The target is YsnE, a putative N-acetyltransferase from Rhodobacterales. The site considered here combines a helix, the loop that follows it, neighbouring strands and the C-terminal tail.

Target sequence: MITVTPAAATDPEAVRLLDASQALMKQLYKPEENNFLSHAALSRPDIRFFLARSGDEVLGCGALQIKSGYGEIKSFYTDEAARGRGVGSALLTRIEDEARANALPILRLETGDALAAACRLYEARGYARCGAFGDYADNGVSVFMEKTLPPAQADAG

The binder is a nanobody (VHH) with the starting sequence: QVQLVESGGGLVQAGGSLRLSCAASGFDFSDSAMHWYRQAPGKEREWVAAIAKIGDFTHYADSVKGRFTISRDNAKNTVYLQMNSLKPEDTAVYYCNVRLFSSSGRLENYWGQGTQVTVSS

Predicted starting complex, target first:
């Protein structure tokens, strides 16, 4: 069973995953093409950071940055050894629920075109390609995606 | 215990106005987004409006945009719905709503008992 819970971005296991994610981005993209947040930036009040676990095993991380009128998914990473176990889907479910709890009608994200598995996951979960948003510029390698979050069903308990 | 108590409903002629209130208790109101829903007879409950925890973002269903205004007073743990230019189609029971995580991590809805709004032509 995979559980996803709030966590501090400064937790040693979170730092390990964030460093692994940044190492991958540096292999794939030039410094000017990378848009990751620093570990310190992930501790700001507008950030909700999460870890995915199975028992004591930490499998992945992801964050929601709360903005006016939408949420942005940041720092989304599944540990290499945990790939194929539904970790990304579990993280997205929790992040989407967090967005609903904060009355955010839409989630957006920026990712890289070389991150095919992440793009496939987002598409499978109902995200669609869109134009650059917020302060992003289209740099030719960034993929922008969004998903509208309809209000919760009135009769859902 | 989460409690939401709506008030301010009533009978009003088309073109008129009403202001609904929802008094909230039993949770951290100032850290929660709040919603209004409504349910007309024979229809499903539908979302009307939402407001962020500090009031910095509001969002409305297309059918009420421009006529209804959601607001909040965190000092009074109260959310409001100002309804202007009312139409007979706005006739419904109006419900206040909050979504909170349970200890198991499941997002749950909490509802008030509702307040009836009736708009006559």
């Amino acid at each position: 069973m995979i559980t996803v819970t709030p966590a501090a971005a400064t937790d040693p296991e979170a730092v390990r995953l964030l460093d692994a994610s940044q190492a991958l981005m540096k292999q794939l993209y030039k410094p000017e093409e990378n848009n990751f947040l620093s570990h310190a930036a992930l501790s700001r009040p507008d950030i909700r950071f999460f870890l995915a676990r199975s028992g004591d095993e930490v499998l992945g991380c992801g964050a929601l940055q709360i903005k006016s009128g939408y949420g942005e998914i940041k720092s989304f990473y599944t540990d290499e050894a945990a790939r194929g176990r539904g970790v990304g889907s579990a993280l997205l479910t929790r992040i989407e629920d967090e967005a609903r709890a904060n009355a955010l009608p839409i989630l957006r994200l920026e990712t890289g075109d070389a991150l095919a598995a992440a793009c496939r996951l987002y598409e499978a979960r109902g995200y669609a390609r869109c134009g650059a948003f917020g302060d992003y510029a289209d740099n030719g390698v960034s993929v922008f995606m969004e998903k509208t979050l309809p209000p919760a069903q009135a009769d859902a308990g | 215990q989460v409690q939401l108590v709506e008030s301010g409903g009533g009978l009003v002629q088309a073109g008129g106005s009403l202001r609904l209130s929802c008094a909230a208790s039993g949770f951290d109101f100032s850290d929660s987004a709040m919603h209004w829903y409504r349910q007309a007879p024979g229809k499903e409950r539908e979302w009307v409006a939402a407001i962020a925890k500090i009031g910095d973002f509001t969002h409305y269903a297309d059918s009420v945009k421009g006529r209804f205004t959601i607001s909040r007073d965190n000092a009074k743990n109260t959310v409001y719905l100002q309804m202007n230019s009312l139409k007979p189609e706005d006739t419904a029971v109006y419900y206040c709503n909050v979504r909170l995580f349970s200890s198991s991590g499941r997002l749950e809805n909490y509802w008030g008992q509702g307040t009836q709004v009736t708009v006559s032509s």

Both chains are numbered sequentially, not by an antibody scheme. On the target, the helix presents R94, D97, E98, R100, A101 and N102, and leads into A103 and P105. Strand residues R48 and I66, loop residues S68 and G69, and the tail from P151 to A154 complete the site. All structures and effects on binding are computational predictions, not measurements. Each candidate is compared with its parent, the best design so far.

## Candidate R106M/L107F

In the binder's CDR3, R106 has no stable target contact, while L107 rests against target D97. The candidate is predicted to bind far worse. No reliable binding mode emerges, so the contacts cannot show which substitution is responsible.

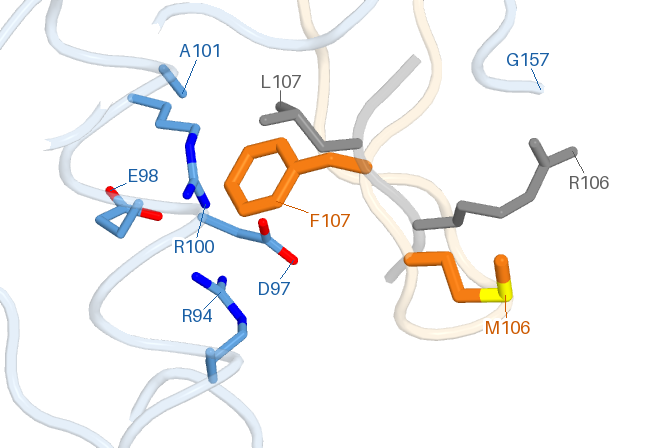
R106M/L107F is shown near target D97 and R100, with old side chains gray, new ones orange and target residues blue. Only one of the repeated predictions is pictured each time, with dashes for its possible hydrogen bonds; the text follows the consensus of the predictions, so the two can differ.

## Candidate F57I/F101G

F57 in CDR2 lies against target G69 and P105, and F101 in CDR3 covers target R94, D97, E98 and A101. Predicted binding is greatly reduced. The complex cannot be modelled with confidence, plausibly because aromatic packing is removed from separate parts of the site at once.

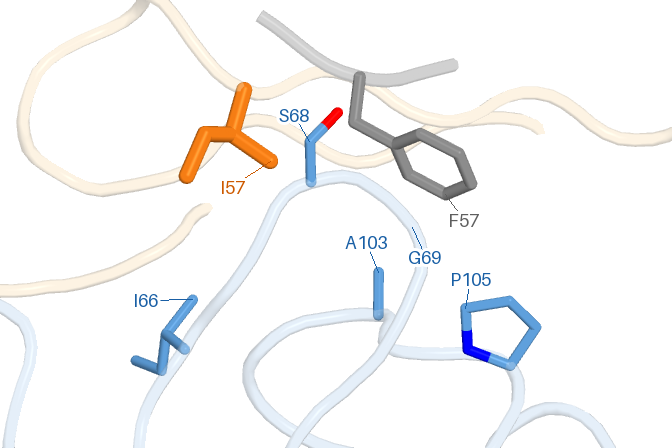
F57I is shown with target S68, G69 and P105.

## Candidate R99W/F101L

CDR3 residue R99 grazes target R100, A101, P151 and A152, while F101 lies on the helix. This pair is expected to hurt considerably. The binder's placement becomes uncertain; a bulky tryptophan may fit poorly between helix and tail, but its effect is not separable from that of F101L.

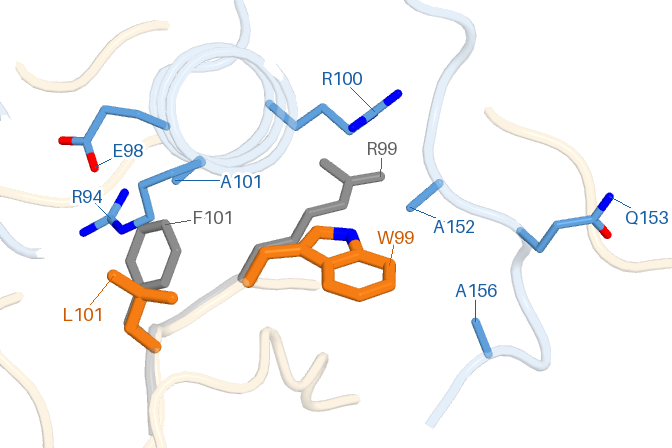
R99W/F101L is overlaid on the parent's pose near target R94, E98, A101 and A152.

## Candidate F57L/L107S

These substitutions replace the ring that meets target G69 and P105 and the leucine that meets target D97. The result is predicted to bind much worse, with no dependable pose. Both new side chains offer less nonpolar surface, which may account for the loss.

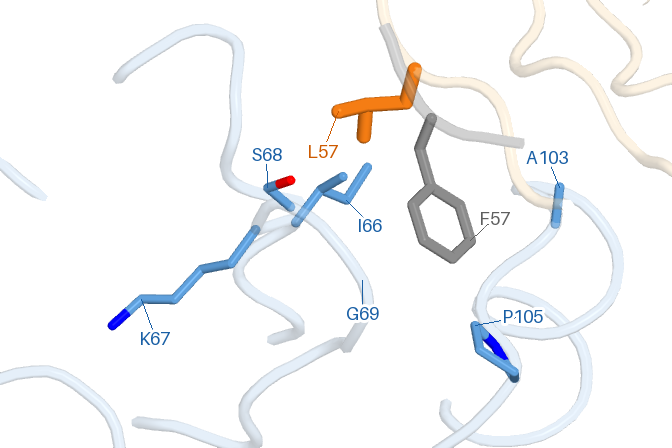
F57L appears beside target G69, A103 and P105.

## Candidate A33V/A50L

A33 in CDR1 sits against target N102 and A103, and A50 in CDR2 lightly contacts A103. With both enlarged, predicted binding is sharply reduced. No convincing complex is obtained, and one possible reason is that the end of the target helix leaves little room for branched side chains.

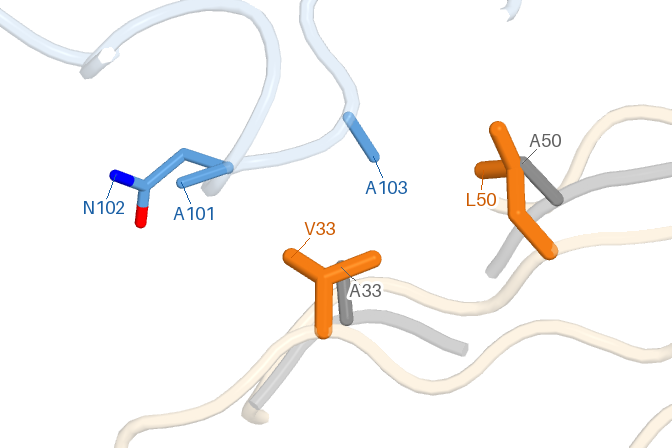
A33V/A50L is shown with target A101, N102 and A103.

## Candidate A50G/D56N

Both CDR2 residues make only marginal contact, A50 with target A103 and D56 with target S68. The substitutions are expected to hurt substantially, and leave the binding mode unresolved. Such light contacts do not explain so large a loss.

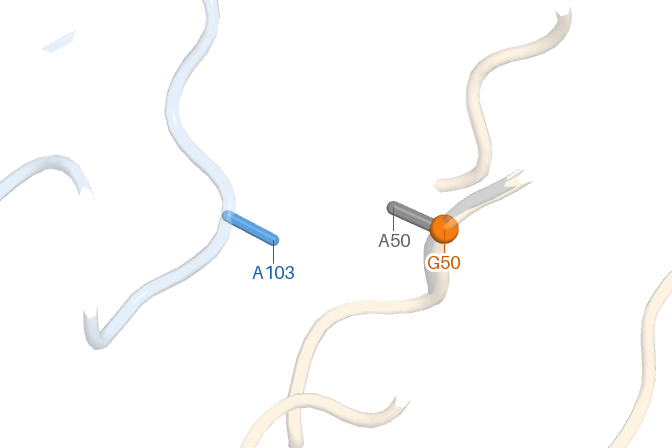
A50G is superimposed on the parent's pose beside target A103.

## Candidate A33G/L107V

A33G removes the methyl group that meets target N102 and A103, and L107V shortens the side chain lying on target D97. Predicted binding is greatly improved, and this candidate becomes the parent.

G33 only brushes target A101 and N102, while V107 keeps the D97 contact. Elsewhere, binder H35 gains a hydrogen bond to the backbone of target R100, and binder A50 and R99 settle against target A103 and A101, respectively. Glycine may let the binder sit closer to the end of the helix, although neither substitution is tested alone.

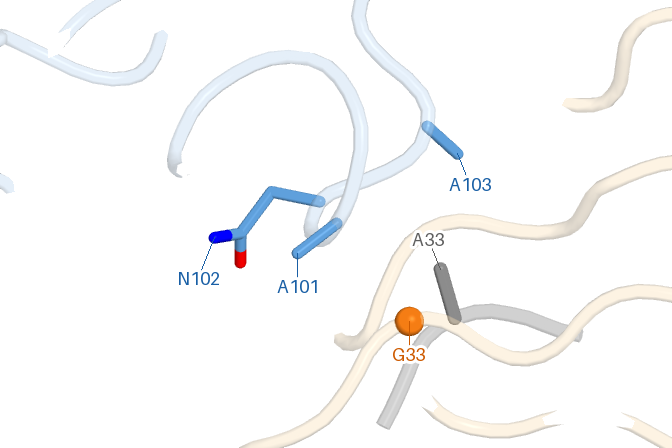
A33G is shown with target A101, N102 and A103.

## Candidate I51L/F57G

In CDR2 of the new parent, I51 just reaches target A103, and F57 still covers target G69 and P105. The candidate is predicted to bind far worse and has no well-defined pose. Glycine removes the ring and makes the loop more flexible, either of which could be costly, and I51L may contribute.

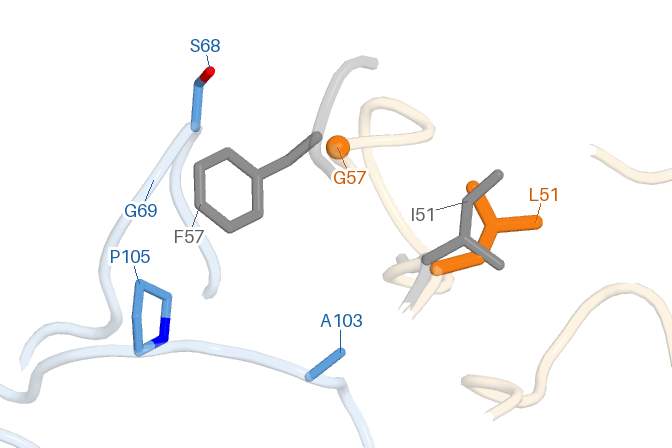
I51L/F57G appears with target S68, G69, A103 and P105.

## Candidate F57A/S104R

Here the ring on target G69 and P105 is cut to a methyl group, and S104 in CDR3, which skims target T3, V4 and T5, becomes arginine. Predicted binding is strongly reduced.

A57 retains only a faint contact, with target K67, and R104 remains loosely associated with the target's N-terminus. Binder A52 now meets target N102, while binder K53 contacts target I66 and hydrogen-bonds to the backbone of P45. These gains apparently do not replace the lost aromatic packing.

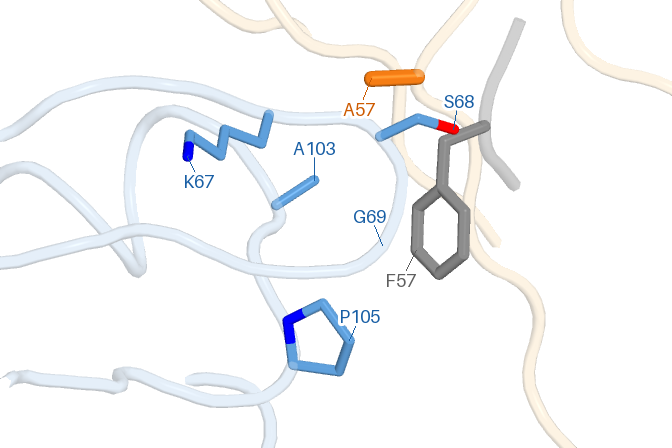
F57A is shown near target K67, G69 and P105.

## Candidate S104Y/G105Q

These CDR3 residues lie at the interface rim, S104 near target T3 to T5 and G105 near target V4, T5 and R94. Enlarging them is expected to hurt greatly. No trustworthy pose results; the loop may need glycine's backbone freedom, or may lack space for the added bulk.

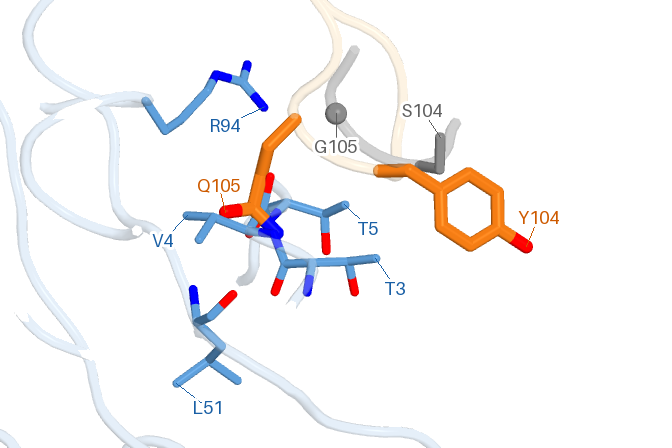
S104Y/G105Q is overlaid on the parent's pose near target T3, V4, T5 and R94.

## Candidate H35Q/D56G

H35 in CDR1 hydrogen-bonds to the backbone of target R100, whereas D56 has no persistent contact in this parent. The pair is predicted to bind much worse.

Q35 only grazes R100, G56 remains unengaged, and binder A50 loses its packing against target A103. G33 gains a backbone hydrogen bond with target A101. Flexible glutamine may be a poor substitute for the histidine ring, though D56G could also unsettle CDR2.

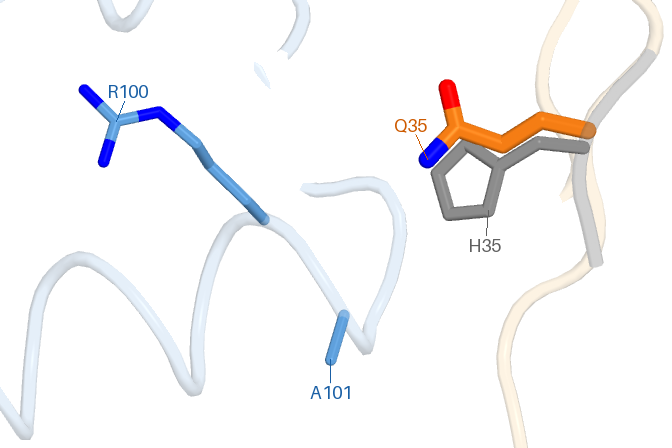
H35Q is shown beside target R100 and A101.

## Candidate K53D/F57W

K53 in CDR2 places a positive charge near the similarly charged target R48, and F57 contacts target G69 and P105. With the charge reversed and the ring enlarged, predicted binding is greatly reduced.

D53 forms a salt bridge with R48, W57 additionally reaches target A103, and G33 bonds to the backbone of target A101. However, binder D31 loses its own salt bridge with R48, and V107 leaves target D97. The new ion pair thus seems to displace an existing one, and the larger ring may shift the binder.

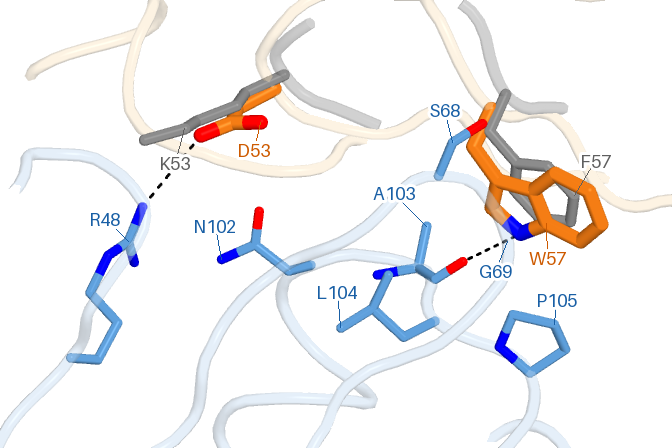
K53D/F57W appears with target R48, G69, A103 and P105.

## Candidate D31G/S103Q

D31 in CDR1 supplies the salt bridge to target R48, and S103 in CDR3 has a glancing contact with target T5. These substitutions are expected to hurt. G31 hydrogen-bonds to R48 through its backbone, and Q103 stays peripheral, so loss of the charge pair is the likelier cause.

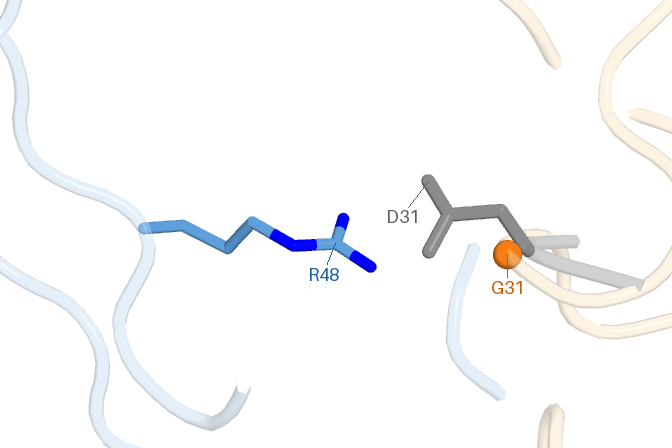
D31G is shown with target R48.

## Candidate R99Q/V107L

Binder R99 lies against target A101 and A152 and hydrogen-bonds to the A152 backbone. V107, on target D97, reverts to the original leucine. The candidate is predicted to bind better and becomes the parent.

Q99 makes only light contacts, whereas L107 spans target D97 and R100. G33 gains a backbone hydrogen bond with target A101, and binder K53 and F57 reach target N102 and S68, respectively. In exchange, H35 loses its bond to target R100, A50 its packing on target A103, and F101 its packing on target A101. The longer leucine may suit the aliphatic part of R100, and removing a positive charge near that arginine may also help; the contributions are not separated.

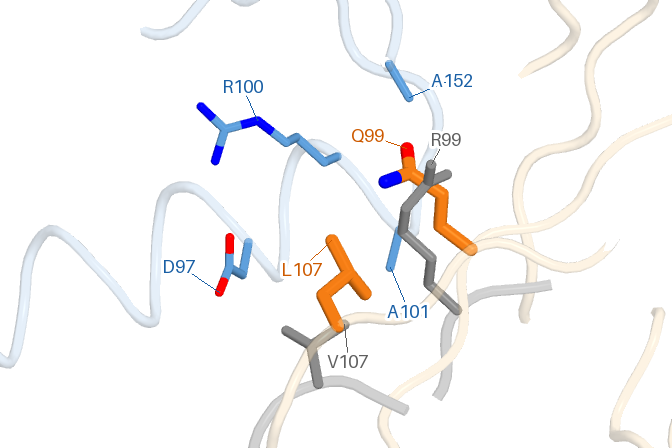
R99Q/V107L is shown with target D97, R100, A101 and A152.

## Candidate F101V/R106T

F101 now rests on target R94, D97 and E98, while R106 has no lasting contact. Predicted binding is essentially unchanged, and the parent is retained. V101 keeps R94 and D97 but gives up E98, and T106 remains unengaged. A smaller hydrophobic side chain therefore appears sufficient at position 101, at least in this background.

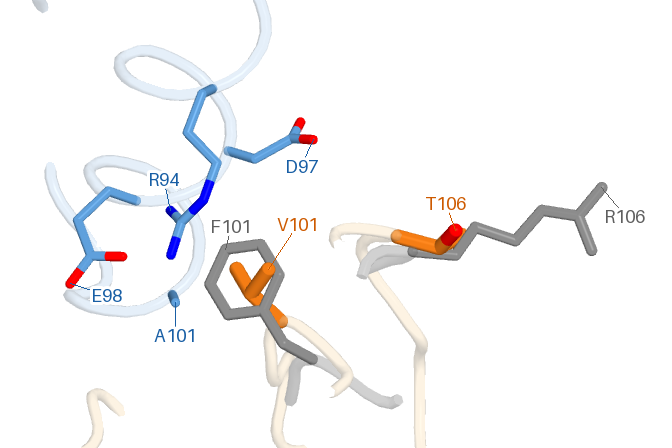
F101V/R106T appears near target R94, D97, E98 and A101.

## The final design and the preferences of the site

The best design is the R99Q/V107L candidate, which differs from the start only by A33G/R99Q. It is predicted to bind far better than the starting nanobody, with moderate confidence in the modelled interface.

Final sequence: QVQLVESGGGLVQAGGSLRLSCAASGFDFSDSGMHWYRQAPGKEREWVAAIAKIGDFTHYADSVKGRFTISRDNAKNTVYLQMNSLKPEDTAVYYCNVQLFSSSGRLENYWGQGTQVTVSS

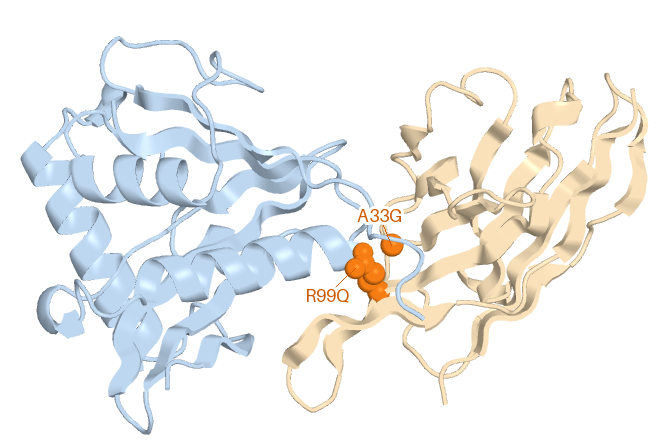
The final complex is shown with the target pale blue, the binder pale orange and the A33G/R99Q positions as orange spheres.

The predictions favor a close fit around the end of the target helix, with glycine at binder position 33 bonding to the backbone of target A101 and H35 against target A103. Along the helix, they favor leucine at 107 together with glutamine at 99, and phenylalanine or valine at 101. Phenylalanine is preferred at 57, over target S68, G69 and P105: every replacement, smaller or larger, accompanies a large predicted loss, though always alongside another substitution. Target R48 appears best served by aspartate at binder position 31.

Other modelled contacts remain untested. Binder I54 meets target I66, H59 engages target A103 and P105, and framework residues Y37, R45, W47 and W111 hold the target's tail.

On the evidence of paired substitutions, the predictions argue against added bulk at binder positions 33 and 50 or 104 and 105, against replacing D31, H35 or F57, and against a competing acid at 53. Even lightly engaged CDR2 residues such as A50 and D56 appear best left unchanged.